# Side-chain substitutions in a minibinder designed against VacJ

Target sequence, from bacterial VacJ: MLNRGVLIARPRQPYLDWAAGLDDSGLVPDPDDEQTIYLIPSFEDDEEAWEIVEEIYAEVFERELDGWHTDEAAWPQNRDFAMFKEWFDIELHSVVEDLSSEEIIDDED

Starting sequence of the 75-residue minibinder: DIEEYLSELFAVSKYRKHARRFARLVKQMREKLKGLSPEERKEKMEKYRNHARSRYKDEILRSNFLEILEEIENE

Modelled complex:
């Protein structure tokens, strides 16, 4: 078992509204599509988990915005934790098992 | 070839998330283009190109998406 937790930030309606408002294409992300899995520090209970989320949410928010629209000028400003929780349905997992015998590496480009 | 463009992006770690998003968008666009007249199709394709130009500051992402749109338009 890895000494990590998992965070998934599934877009909620405010994110979809932002995405729809960027242009008149009618293209928006589907919240039921595959989401990024973020490895976070391990945690033993919900209180600890949410303390970790509050420390890292700003980067998660930026990564999710960049994944849809790379021009930071169009991103929402004043991105605080309250906004993060409004914009994403946060899914947390405390048990992470690696069934590969190979080491985890950071695949640099 | 759309799959070829997507594969090139997917091979680069920093573009992989966008490549997956592009594949989903191709499905969306094909559905929205069904049943459109030639004039409606042309108008919609221009909106998709404007989307690509405004959405991606990264030249590689923008260029690849525009190539994908060209392939879709010729379907």
């Amino acid at each position: 078992m890895l000494n990590r937790g998992v965070l998934i930030a599934r877009p909620r309606q405010p994110y979809l509204d932002w995405a729809a408002g960027l242009d008149d294409s009618g293209l928006v992300p589907d919240p039921d599509d595959e989401q990024t899995i973020y490895l976070i520090p391990s945690f033993e209970d919900d209180e600890e988990a949410w303390e970790i989320v509050e420390e890292i949410y700003a980067e998660v928010f930026e990564r999710e915005l960049d994944g849809w629209h790379t021009d930071e000028a169009a991103w929402p400003q004043n991105r605080d934790f309250a906004m993060f929780k409004e914009w994403f349905d946060i899914e947390l997992h405390s048990v992470v098992e690696d069934l590969s015998s190979e080491e985890i590496i950071d695949d640099e480009d | 070839d759309i799959e070829e463009y997507l594969s090139e992006l997917f091979a680069v770690s920093k573009y992989r998330k966008h490549a997956r998003r592009f594949a989903r968008l191709v499905k969306q666009m094909r559905e929205k283009l069904k049943g459109l007249s030639p004039e409606e199709r042309k108008e919609k394709m221009e909106k998709y190109r404007n989307h690509a130009r405004s959405r991606y500051k990264d030249e590689i992402l923008r260029s690849n998406f525009l190539e994908i749109l060209e392939e879709i338009e010729n379907e």

The site on the target consisted largely of loops. One ran from Asp23 to Thr36, carried Leu27 among several acidic residues and led to Tyr38 on a strand. A helical stretch from Arg63 to Trp68 continued into the His69–Asp71 loop, and Asp107 and Asp109 formed part of an acidic tail. The binder faced this surface mainly with helices 2 and 3.

All structures and effects on binding reported here were computed, not measured. Each trial placed one mutation in the baseline, the best design up to that point, and only improvements were carried forward.

## Helices 2 and 3 along the target loops

In trial 1, for Ser54→Arg, the model expected binding to hold. This helix 3 serine only grazed target Asp23 and His69. Arginine also came near target Asp71 but formed no salt bridge, so its charge apparently found no firm partner.

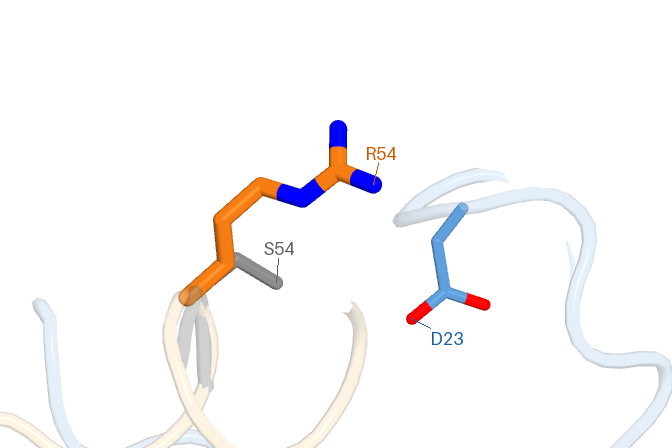
Ser54→Arg near target Asp23, with the old side chain in gray, the new one in orange and the target in blue. Dashes in these pictures mark polar contacts in a single prediction; a bond that most other predictions lack is treated as absent in the text.

Following Arg24→Asn in trial 2, the binder was predicted to bind more tightly, and the variant became the baseline. Both side chains rested against target Asp33 from helix 2, while binder His18 lost its contact with target Thr70. These contacts did not explain the gain.

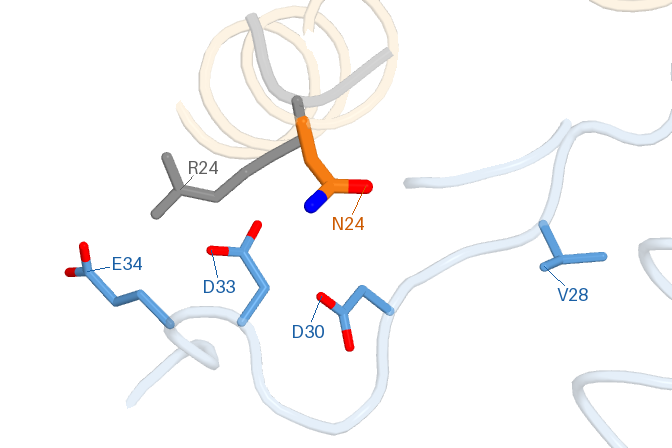
Arg24→Asn with target Val28, Asp30, Asp33 and Glu34.

The Tyr48→Val variant of trial 3 was annotated as lowering predicted affinity. On helix 3, tyrosine had lain against target Ser25 and Leu27, which the shorter valine scarcely reached. Binder His51 also lost its hold on target Asp23 and Leu27. Poorer coverage of the leucine probably outweighed the gains, which included a salt bridge from binder Lys47 to target Asp24.

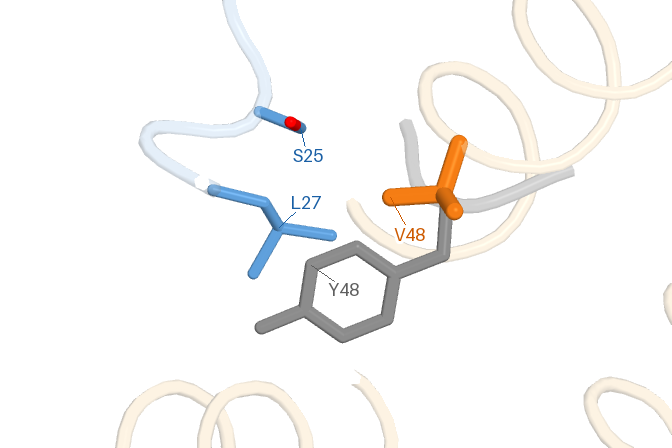
Tyr48→Val with target Ser25 and Leu27.

## The start of helix 2 and its adjoining loop

Trial 4, Lys17→Tyr, registered no change from the baseline in computed binding. Lysine had formed a salt bridge with target Glu64 and hydrogen bonds to target Tyr38 and the Arg63 backbone. Tyrosine replaced these with a hydrogen bond to Glu64. New contacts from binder Val12 and Ser13 to target Asp109 may have compensated.

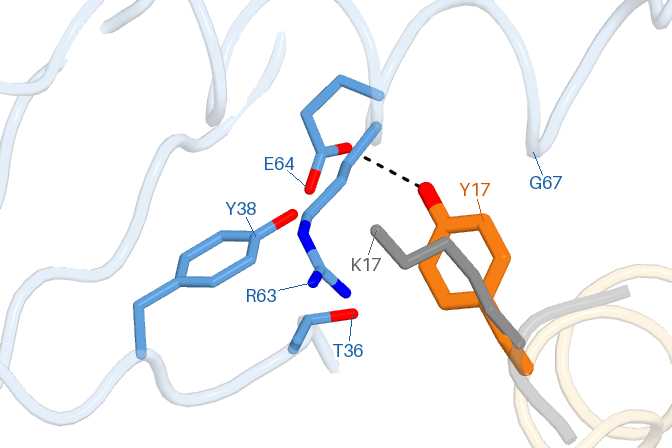
Lys17→Tyr with target Thr36, Tyr38, Arg63, Glu64 and Gly67.

When Ser13→Ala was introduced in trial 5, modelled binding held steady. Removing the hydroxyl cost a hydrogen bond to the backbone of target Asp107, while binder His51 gained contact with target Trp68. A bond to a potentially mobile tail may have been worth little.

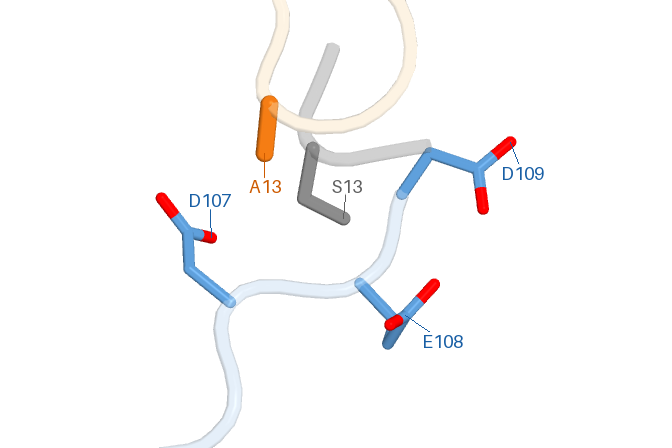
Ser13→Ala with target Asp107, Glu108 and Asp109.

For Val12→Ala in trial 6, the model expected binding to stay level. Either side chain at this loop position merely brushed target Asp109, and no other contact changed. A nonpolar group presumably had little to offer the carboxylate.

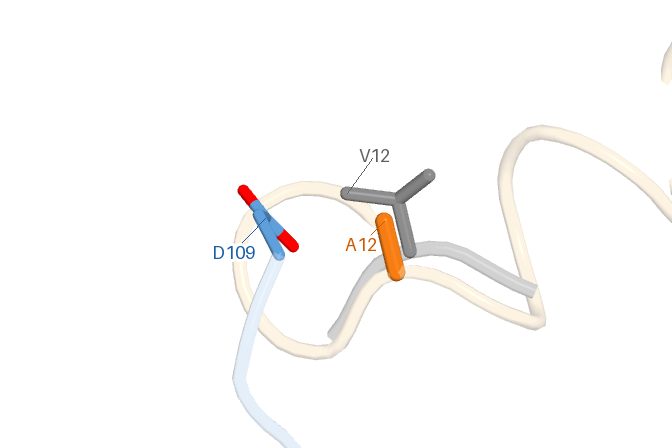
Val12→Ala with target Asp109.

Following Lys17→Met in trial 7, the binder was predicted to bind about as tightly as the baseline. Methionine stayed against target Thr36 and Gly67 but gave up the lysine's polar bonds, while the backbone of binder Ser13 and Lys14 gained hydrogen bonds to target Asp109. Together with the tyrosine variant, this suggested that the charge at position 17 was dispensable.

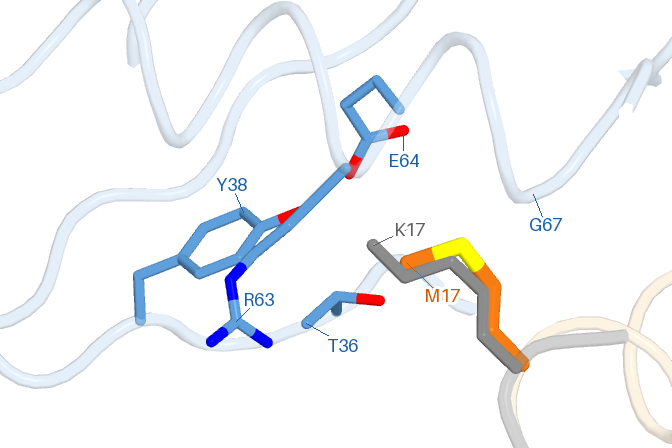
Lys17→Met with target Thr36, Tyr38, Arg63, Glu64 and Gly67.

## Helix 2 opposite the target helix

The Arg21→Glu variant of trial 8 was annotated as preserving predicted affinity. Arginine had hydrogen-bonded to target Tyr15, formed a salt bridge with target Glu64 and lain across Gly67 and Trp68. Glutamate kept only glancing contact with the latter two, but binder Arg20 newly engaged target Gln35. Tolerance of a charge reversal implied that Arg21 brought little net benefit.

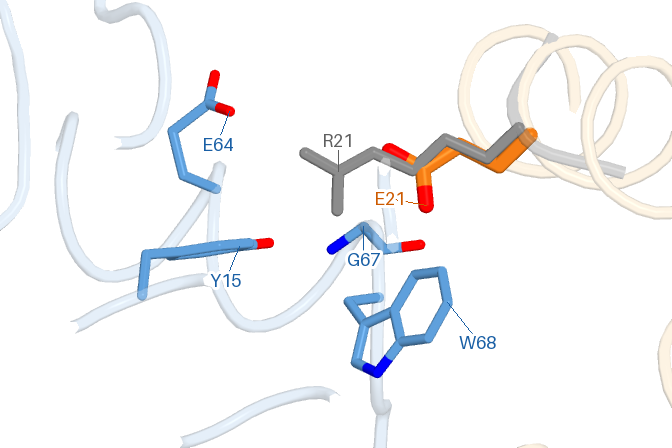
Arg21→Glu with target Tyr15, Glu64, Gly67 and Trp68.

Trial 9, His18→Tyr, gave essentially no change in computed binding. Both rings met target Gly67 and hydrogen-bonded to target Asp66, histidine doing so through the aspartate's backbone. Binder Lys17 traded its contacts with target Thr36, Tyr38 and Arg63 for a salt bridge to Asp66, in what appeared to be an even exchange.

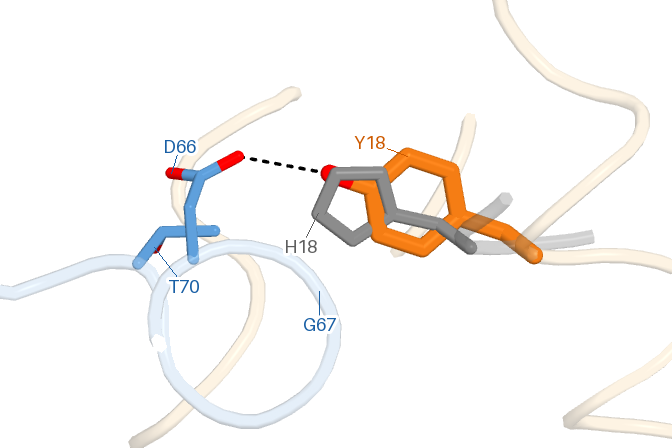
His18→Tyr with target Asp66, Gly67 and Thr70.

## Around target Leu27

When Met29→Trp was introduced in trial 10, predicted binding declined sharply. The flexible methionine on helix 2 had rested against target Leu27. With tryptophan, the binder could not be placed reliably on the target, so crowding by the rigid indole was a plausible but unconfirmed cause.

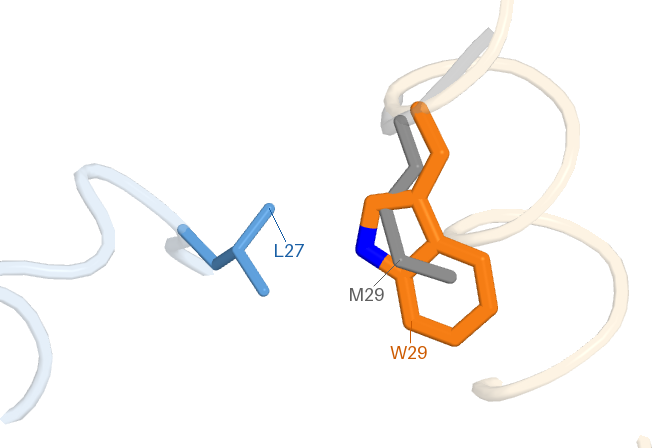
Met29→Trp with target Leu27.

For Leu25→Trp in trial 11, the model expected binding to fall steeply. This helix 2 leucine had bridged target Leu27 and Trp68, the main hydrophobic side chains of the site. Again, no dependable arrangement of the complex emerged. The space between them probably suited leucine but was too small for tryptophan.

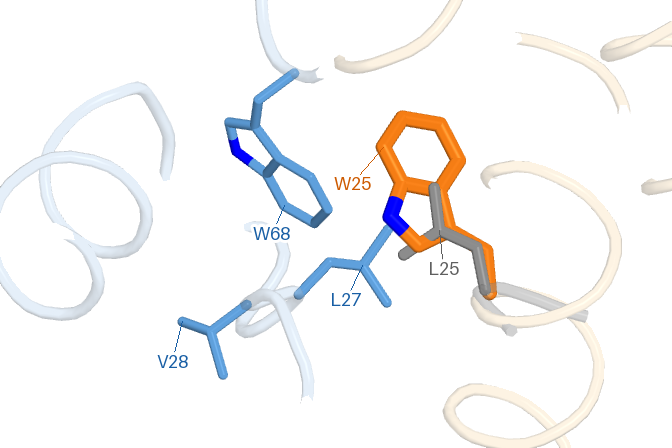
Leu25→Trp with target Leu27, Val28 and Trp68.

Following Gln28→Tyr in trial 12, the binder was expected to match the baseline in affinity. From helix 2, glutamine had touched target Leu27 and hydrogen-bonded to the target Val28 backbone, whereas tyrosine found no stable partner. Gains elsewhere, including contact between binder His51 and target Trp68, may have offset the loss.

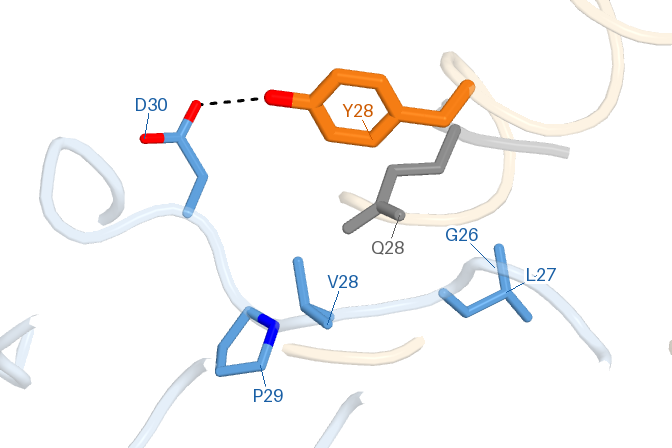
Gln28→Tyr with the target loop from Gly26 to Asp30.

The Lys47→Asn variant of trial 13 was classed as lowering modelled affinity. Lysine on helix 3 had lain beside target Asp24. Asparagine formed a hydrogen bond to it, but other contacts disappeared, including that of binder His51 with target Leu27. These losses, or the removal of a positive charge near the aspartate, may have been responsible.

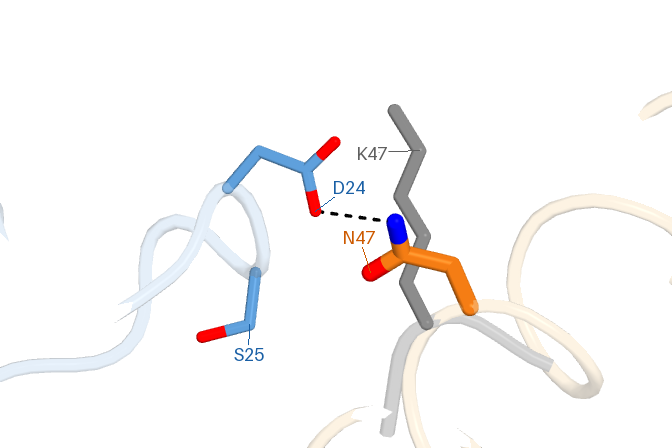
Lys47→Asn with target Asp24 and Ser25.

Trial 14, Lys32→Gln, registered an improvement in computed binding and was carried forward. Lysine on helix 2 had leaned against target Leu27, whereas glutamine hydrogen-bonded to the backbone of target Gly26. Binder Lys44 also reached the target Ser25 backbone, and binder His51 met target Trp68. A neutral amide seemed better matched to the exposed main chain of this loop.

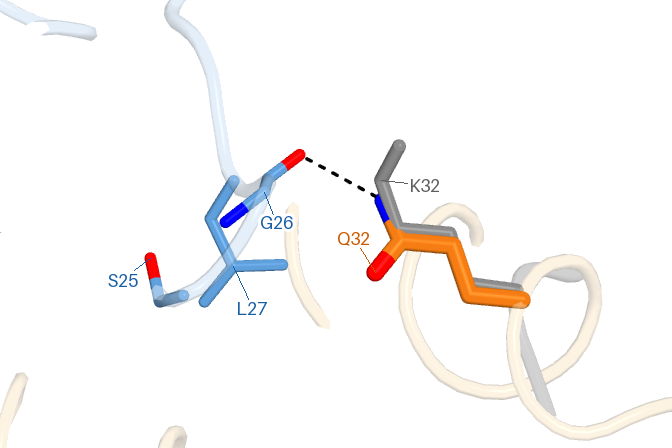
Lys32→Gln with target Ser25, Gly26 and Leu27.

## Around target Trp68, and binder helix 1

When Tyr56→Met was introduced in trial 15, predicted binding held steady. In the loop after helix 3, tyrosine had only skimmed target Trp68 and Thr70, and methionine skimmed Thr70 alone. Contacts from binder Ser13 to target Asp107 and binder Met29 to target Leu27 lapsed without evident cost.

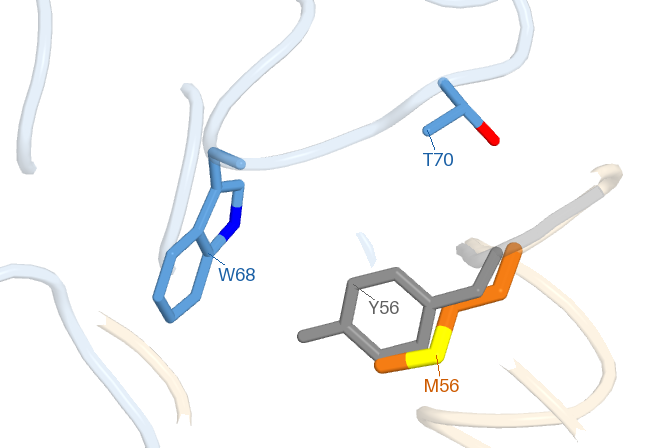
Tyr56→Met with target Trp68 and Thr70.

For Arg21→Gln in trial 16, the model expected binding to rise, and the mutation joined the baseline. Glutamine kept the contact with target Trp68 and shed those with target Tyr15 and Gly67, while the binder Lys14 backbone bonded to target Asp109. Glutamate, tested on an earlier baseline, had hardly reached Trp68 and brought no gain, so an uncharged side chain may have sat better beside the ring.

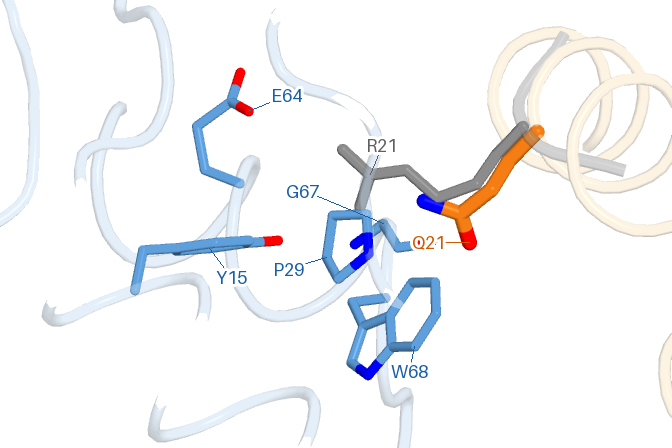
Arg21→Gln with target Tyr15, Pro29, Glu64, Gly67 and Trp68.

Following Arg55→Ala in trial 17, the binder was predicted to bind far more tightly, and this variant became the baseline. Alanine on helix 3 lost the arginine's contact with target Trp68 but retained that with target His69 and the main-chain hydrogen bonds to target Thr70. The binder Ser54 backbone gained a bond to His69, and binder Leu25 regained contact with target Leu27. Removing the long side chain probably let the helices settle more closely onto the site.

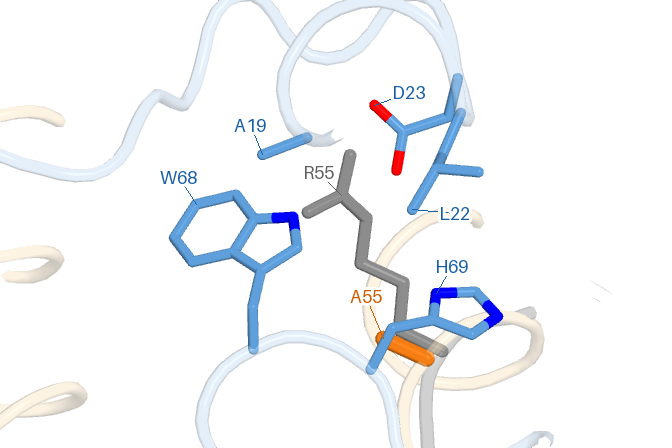
Arg55→Ala with target Ala19, Leu22, Asp23, Trp68 and His69.

The Ser7→Ala variant of trial 18 was annotated as preserving predicted affinity. Neither residue at this helix 1 position made lasting contact with the target, consistent with the lack of effect.

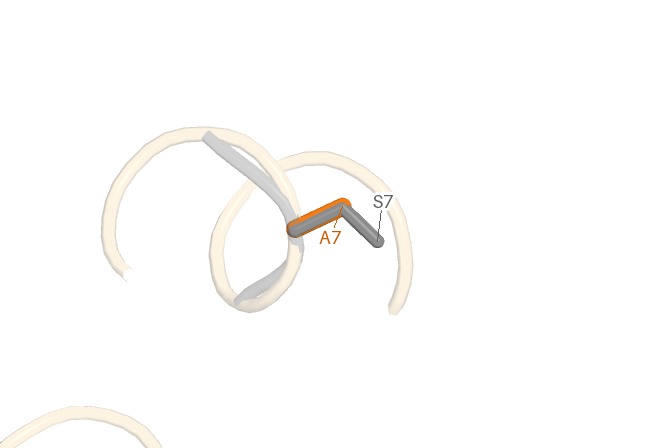
Ser7→Ala, with no target residue near enough to be drawn.

## The interface as a whole

The best design was Arg21→Gln + Arg24→Asn + Lys32→Gln + Arg55→Ala, with the sequence: DIEEYLSELFAVSKYRKHARQFANLVKQMREQLKGLSPEERKEKMEKYRNHARSAYKDEILRSNFLEILEEIENE

Its predicted binding was far better than that of the starting design, and its interface was modelled with confidence. In this complex, binder Asn24 also hydrogen-bonded to target Asp30, and binder Arg20 engaged target Glu34 to Thr36.

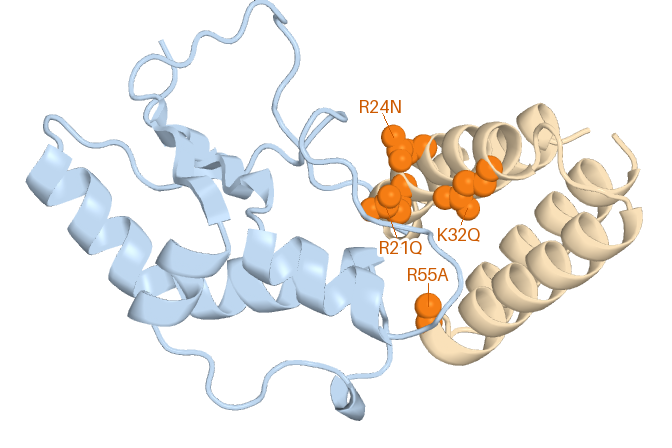
The whole final complex, with the target in pale blue, the binder in pale orange and the side chains that differ from the start as orange spheres.

The predictions favored a binder that covered target Leu27 and Trp68 with well-fitted side chains: leucine at binder position 25, tyrosine at 48 and histidine at 51. Around these, they preferred neutral amides to the original basic residues at 21, 24 and 32, lysine to asparagine beside target Asp24 at 47, and a small residue at 55, where the main chain bonded to target Thr70. Binder positions 7, 12, 13, 17, 18, 28, 54 and 56 tolerated the substitutions tried.

The changes they disfavored were tryptophan at 25 or 29, shortening Tyr48 to valine and replacing Lys47 with asparagine. Although the target was acidic, every retained mutation removed a positive charge, so the predictions appeared to favor close fit and backbone hydrogen bonding over a broadly basic binding face.